Nanobody design against a HicB-like antitoxin

The target was the HicB-like antitoxin of toxin-antitoxin system domain-containing protein from Ignavibacteria.

Target sequence: MNDYLIVIEKTKTGFSAFSPDFPGCIATGKTKKDVERKINDALEFHIEGLKLEGESIPSPRSYSIYKKLSNEKRKTRVV

Starting nanobody, numbered sequentially along the chain: QVQLQESGGGLVQAGGSLRLSCAASGSTSSIRIMGWYRQAPGKEREFVAGIWRKGLTYYADSVKGRFTISRDNAKNTVYLQMNSLKPEDTAVYYCAVDTKDGSGEGSYYGFPVHYWGQGTQVTVSS

Predicted structure:
């Protein structure tokens, strides 16, 4: 099984989650734990269906990085 | 292009049953997943059940054991058998499909939805 990126976002009423490699597969929930479970279940349902149908499964093509970008905080760094 | 026509909604007493149908027409060979979502007044649309062409099913926790999804591929029709209905099941029920060529638009928990039906009202009285 390949590792797919899951992105969890804060929303006004809770959280949402998706995977960039599976457009349209999303979940929402009140807590991060709830939404993580839901997106895992939705992705598994989709992947297992693709396997049963003999269709291609999207390869993981998404990666994340965290990068410190310039802003007012950066201009005071290392003085 | 896919058109969806729901039927079978109505008024039923708690503990009763209803069967919803949704017939797909148009470019139906691209359909992968058919299913149902529902929306009660003032609430977000929520996933109910989905089924792949070869019969793999998935249900929301709130309906497991009470609702059964099925499909007739020759008729391009999906069904939702709703048993042991509760007042909390009152909602507009929407047929939904995922297609090979679509990227889900307005997608919701459950599966990617490319096309929506117009909805059919289900009302469960105490």

All structures were computed models of the binder with its target, and the binding outcomes were predicted from them rather than measured.

1. The first variant combined Ile33Val in CDR1 with Trp52Thr in CDR2, and predicted binding was much weaker than for the starting design. Ile33 had rested against target Phe45. Trp52 had hydrogen-bonded to the backbone of that residue and spread across target Phe45, His46, Gly49, Leu50 and Glu53. The variant could not be placed reliably on the target. Both replacements shrank side chains covering the same helix, which probably cost nonpolar contact, although their shares could not be separated.

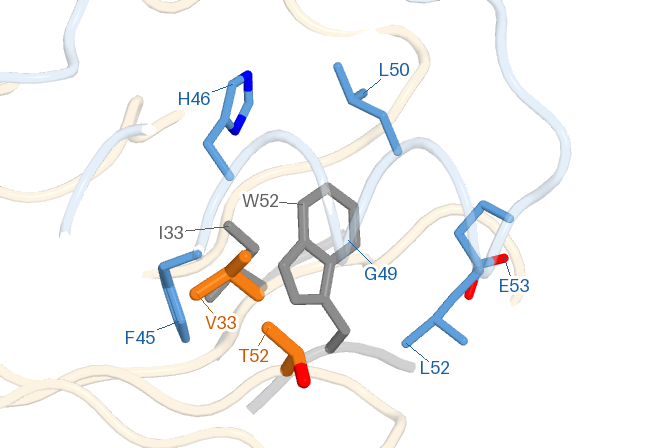
Trp52Thr and Ile33Val near target Phe45, His46 and Leu50, with old side chains in gray, new ones in orange and target residues in blue. These views use one predicted model apiece and draw its polar contacts as dashes; a bond that most other predictions lack is treated as absent in the text.

2. Arg32Asn in CDR1, together with Trp52Arg, was predicted to impair binding severely. Again no dependable model of the complex emerged. Asparagine could not keep the salt bridge from Arg32 to target Glu55, and arginine put a flexible, charged chain where a flat ring had covered a largely nonpolar patch. Both variants lacking Trp52 fared badly, which suggested that the ring mattered, but each carried a second replacement.

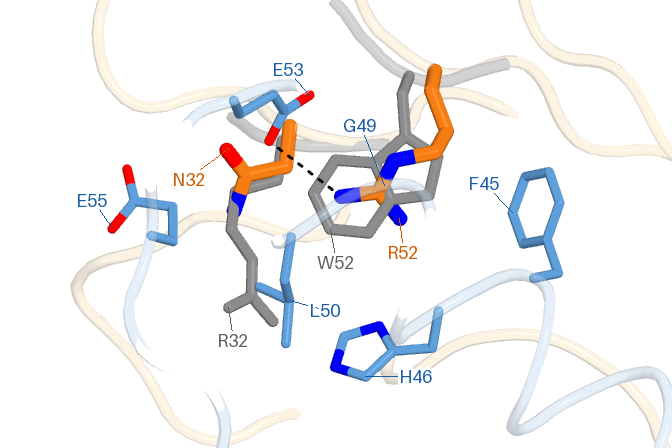
Trp52Arg and Arg32Asn with target Phe45, His46, Glu53 and Glu55.

3. With Leu56Phe in CDR2, predicted binding was weaker. Leucine had lain against target Phe45 and Glu48. Phenylalanine kept both contacts and reached target Leu52, whose backbone also gained a hydrogen bond from binder Lys54. These gains did not explain the outcome, though the rigid ring may have fitted less comfortably than leucine.

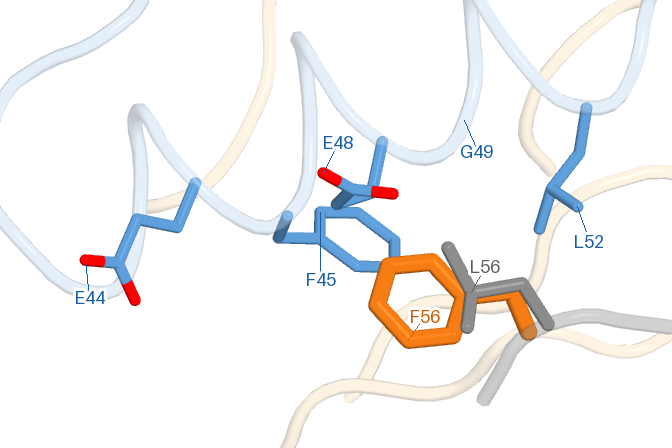
Leu56Phe beside target Phe45, Glu48 and Leu52.

4. Pairing Leu56Glu with Tyr108Phe in CDR3 was predicted to impair binding, and left the binder's position on the target uncertain. Glutamate introduced a negative charge where leucine had met target Phe45 and the acidic Glu48, a plausible mismatch with both. Tyr108 had only grazed target Ile26, but an effect from losing its hydroxyl could not be excluded.

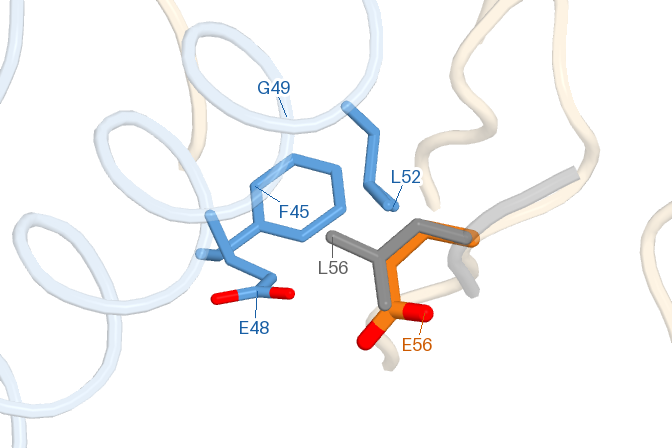
Leu56Glu with target Phe45, Glu48, Gly49 and Leu52.

5. Gly104Pro in CDR3 was predicted to improve binding, and this variant replaced the starting design as the running best. Glycine had only brushed target Pro23 and Gly24, whereas proline settled against Gly24. Nearby, binder Ser107 gained contact with target Ile26, and the backbone of binder Tyr108 hydrogen-bonded to that of target Gly24. Binder Tyr58 also reached target Ala42, while binder Pro112 lost contact with target Cys25. Proline restricts backbone motion, so it may have held CDR3 in a shape suited to this target loop.

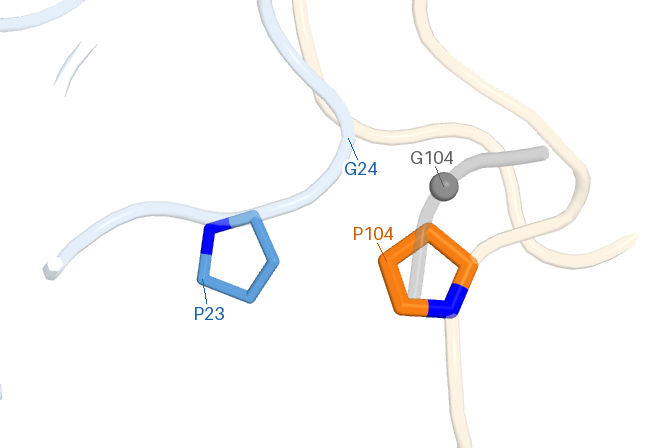
Gly104Pro next to target Pro23 and Gly24.

6. Tyr58Arg in CDR2, combined with Pro104Phe, left predicted binding about the same, so the running best was kept. Tyr58 had covered target Asp41, Ala42 and Phe45. Arginine stayed on Phe45, hydrogen-bonded to the Asp41 backbone and formed a salt bridge with target Glu48. Phe104 touched target Pro23 as well as Gly24, but binder Ser107 lost its contacts and binder Tyr108 lost its backbone bond to Gly24. Either both replacements were tolerated or their effects offset each other.

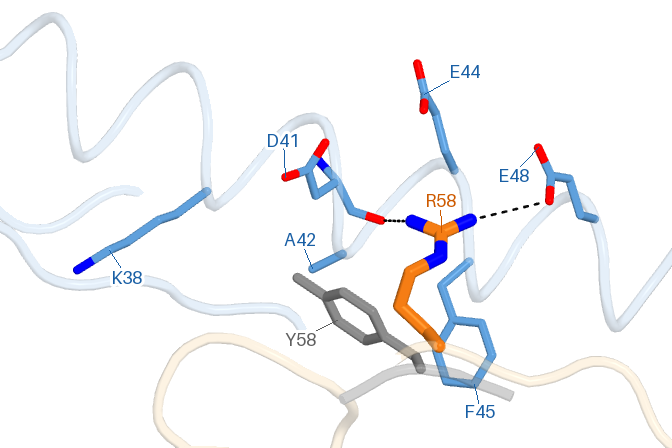
Tyr58Arg among target Asp41, Ala42, Phe45 and Glu48.

7. Predicted binding became weaker with Ser107Gly in CDR3. Serine had sat against target Gly24 and Ile26, which glycine scarcely reached. The neighboring binder Tyr108 lost its backbone hydrogen bonds to both residues. Removing the side chain and adding flexibility probably loosened this stretch of the loop.

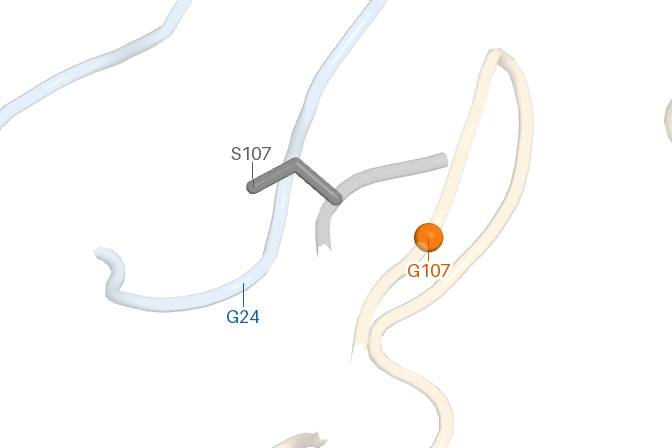
Ser107Gly near target Gly24, with the earlier binder superimposed on the new pose.

8. Ile51Leu in CDR2 made predicted binding much weaker. Both side chains had only marginal contact with target Phe45, so direct contacts did not explain the size of the effect. Elsewhere, binder Arg53 lost a backbone hydrogen bond to target Glu53, and binder Tyr109 lost contact with target Ala42. Moving the side chain's branch point may have disturbed the internal packing that supported CDR2, right beside Trp52.

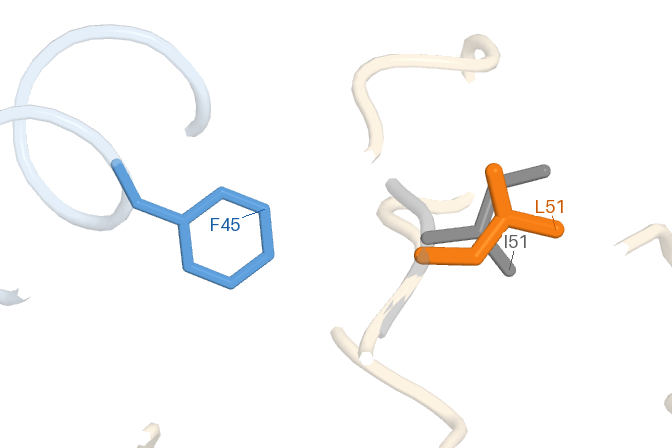
Ile51Leu and target Phe45.

9. For Tyr58Asn together with Glu105Asp in CDR3, predicted binding was stronger, and both were carried into the running best alongside Pro104. Asparagine gave up tyrosine's packing against target Asp41 and Ala42, but hydrogen-bonded to Asp41 and still met Phe45. Glu105 had made no consistent contact, and Asp105 only skimmed target Gly24. Binder Tyr109 gained a hydrogen bond to target Asp41, and binder Pro104 and Pro112 added contacts with target Pro23 and Cys25, respectively. The Ser107 contacts and the Tyr108 bond to Gly24 were lost. Polar partners for Asp41 may have helped, but neither replacement could be credited alone.

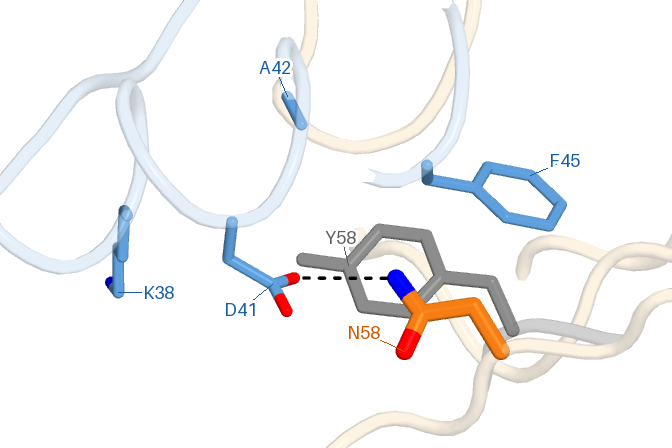
Tyr58Asn with target Asp41, Ala42 and Phe45.

10. Pro104Asn was predicted to impair binding relative to the new running best. Proline had fitted against target Pro23 and Gly24, while asparagine kept only a faint contact with Pro23. Binder Tyr109 gained a backbone bond to target Ile26 but left target Ala42. Since phenylalanine had been accommodated here in a double replacement, nonpolar contact with the target loop may have mattered as well as rigidity.

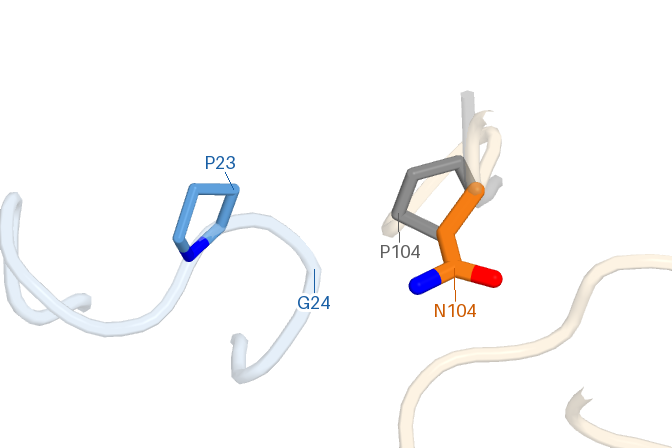
Pro104Asn beside target Pro23 and Gly24.

11. Tyr109Asp in CDR3 made no appreciable difference to predicted binding and was not adopted. Tyrosine had contacted target Ala27, Lys38 and Ala42 and hydrogen-bonded to Asp41. The shorter aspartate stayed on Ala27 and hydrogen-bonded to both the side chain and backbone of target Thr28, while binder Asn58 lost its bond to Asp41. New polar contacts with the target strand apparently made up for those surrendered on the helix.

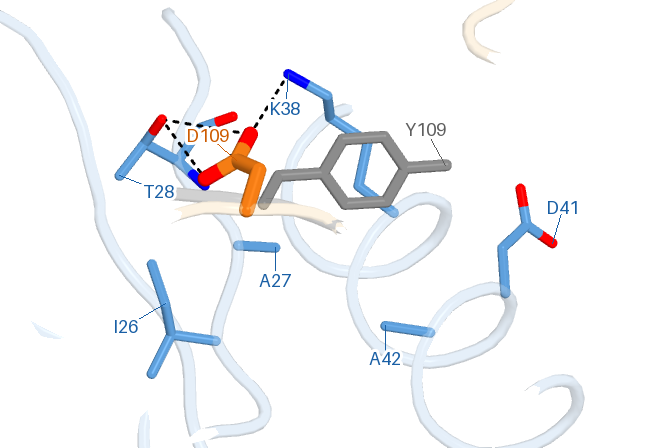
Tyr109Asp with target Ala27, Thr28, Lys38 and Asp41.

12. Combining Arg53Glu in CDR2 with Pro112Ala in CDR3 gave much weaker predicted binding. Binder position 53 kept its backbone hydrogen bond to target Glu53, but now placed a like charge close to it. Pro112 had nestled against target Gly24, Cys25 and His46, and alanine reached only Gly24. Charge repulsion and lost packing were both plausible causes, and this variant did not distinguish them.

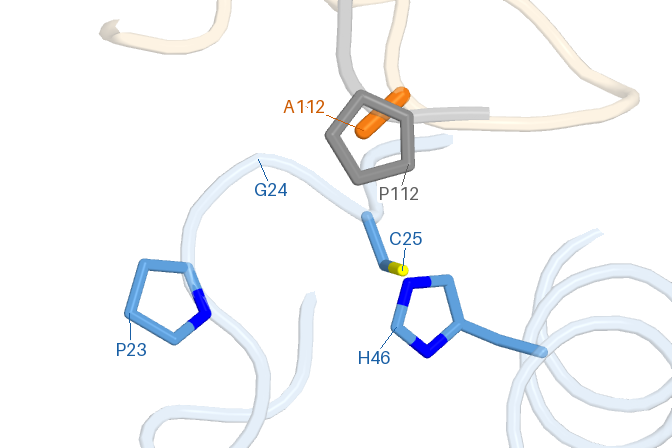
Pro112Ala near target Gly24, Cys25 and His46.

13. Gly50Asp in CDR2 was predicted to impair binding sharply. Glycine had been only just in contact with target Phe45, and aspartate found no lasting partner. Binder Ile33 and Trp52 both lost their packing against Phe45, and Trp52 also lost its hydrogen bond to that residue's backbone. Glycine probably left room for the target's ring, and a charged side chain in that space appeared to disrupt the surrounding fit.

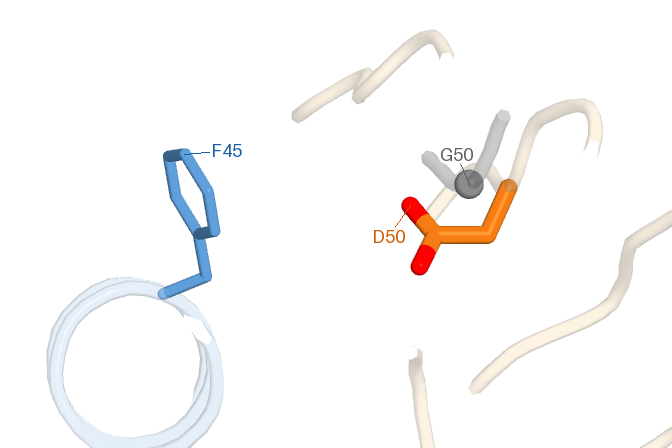
Gly50Asp and target Phe45.

14. With Pro112Tyr, predicted binding was weaker. Tyrosine retained proline's contacts with target Gly24, Cys25 and His46, extended to target Phe22 and Pro23, and hydrogen-bonded to the backbones of those two. However, binder Pro104 came away from target Pro23 and Gly24, and binder Tyr109 left target Ala42. The larger ring seemed to win its contacts at the expense of other parts of CDR3.

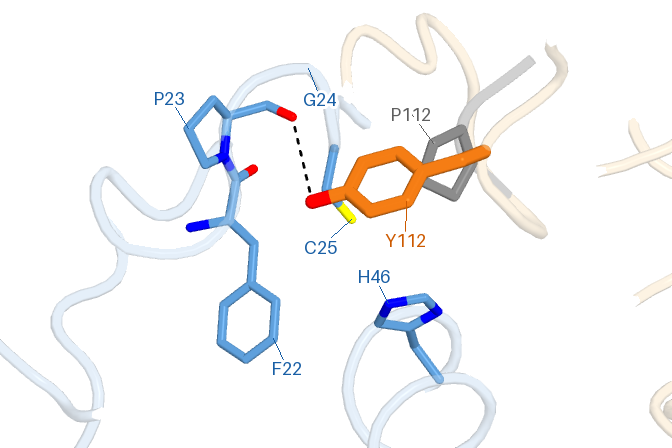
Pro112Tyr with target Phe22, Pro23, Gly24, Cys25 and His46.

15. Predicted binding was essentially unchanged by Asn58Phe, and the running best kept asparagine. Phenylalanine exchanged the hydrogen bond to target Asp41 for packing across Asp41, Ala42 and Phe45, much like the original tyrosine. The Ser107 contacts and the Tyr108 bond to target Gly24 returned, while the Tyr109 bond to Asp41 disappeared. The two arrangements appeared comparable, so hydrogen bonds to Asp41 did not seem essential.

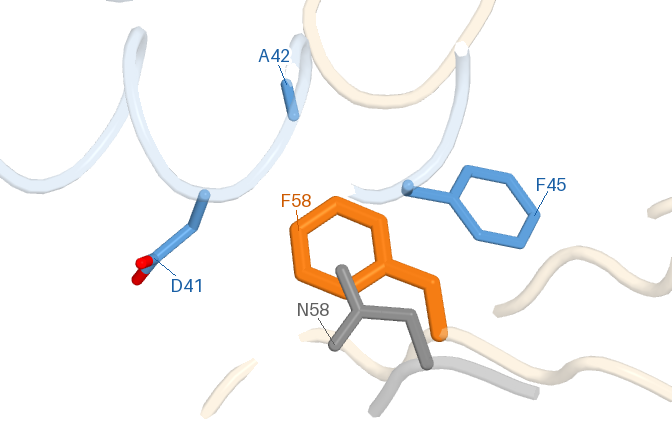
Asn58Phe against target Asp41, Ala42 and Phe45.

16. Pro112Gly alone made predicted binding much weaker. Glycine held none of proline's contacts with target Gly24, Cys25 and His46, and binder Tyr109 lost target Ala42. Taken with the alanine and tyrosine variants, this suggested that the site favored a compact ring, large enough to fill it without displacing its neighbors. Proline's backbone constraint may also have contributed.

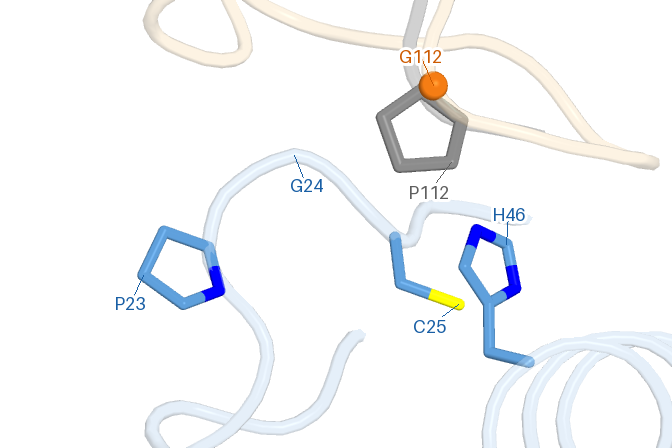
Pro112Gly with target Gly24, Cys25 and His46.

17. Ser107Ile was predicted to impair binding. In the running best, serine had only light contact with target Ile26, and isoleucine packed against it more fully. Binder Tyr109 gained a backbone bond to Ile26 but lost target Ala42. The contacts gave no clear explanation, although with glycine also unfavorable earlier, a small polar side chain may have suited the loop's shape best.

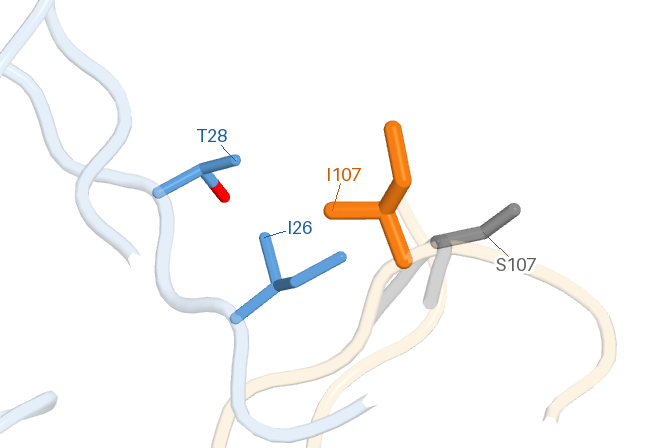
Ser107Ile beside target Ile26 and Thr28.

The best design overall was variant 9, which carried Tyr58Asn, Gly104Pro and Glu105Asp. Its predicted binding was much stronger than that of the starting design, and its interface was modeled with confidence.

Final sequence: QVQLQESGGGLVQAGGSLRLSCAASGSTSSIRIMGWYRQAPGKEREFVAGIWRKGLTNYADSVKGRFTISRDNAKNTVYLQMNSLKPEDTAVYYCAVDTKDGSPDGSYYGFPVHYWGQGTQVTVSS

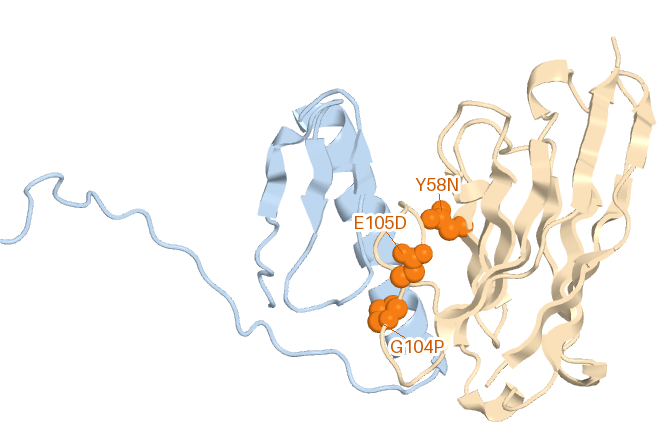
The final complex, with the target in pale blue, the binder in pale orange and the side chains that differ from the start as orange spheres.

The predictions favored a binder that enclosed target Phe45 with nonpolar side chains. Ile33, Trp52 and Leu56 did this, with Trp52 covering the most target residues, although it was never replaced alone. Gly50 and Ile51 appeared to provide space and support, and were best left unchanged. Binder Arg53 and Lys54 made backbone hydrogen bonds to target Glu53, and framework Asp61 formed a salt bridge with target Arg37, though Lys54 and Asp61 were not varied.

Against the target loop from Pro23 to Ile26, the predictions favored compact, rigid prolines at binder positions 104 and 112, with serine at 107. Positions 58 and 109 were more permissive, each accepting an aromatic ring or a short hydrogen-bonding side chain. The models argued against acidic replacements near target Phe45, Glu48 and Glu53, most directly at binder position 50, and against glycine at 107 or 112. They also disfavored extra bulk at 56, 107 and 112, where larger side chains made more contacts yet gave weaker predicted binding.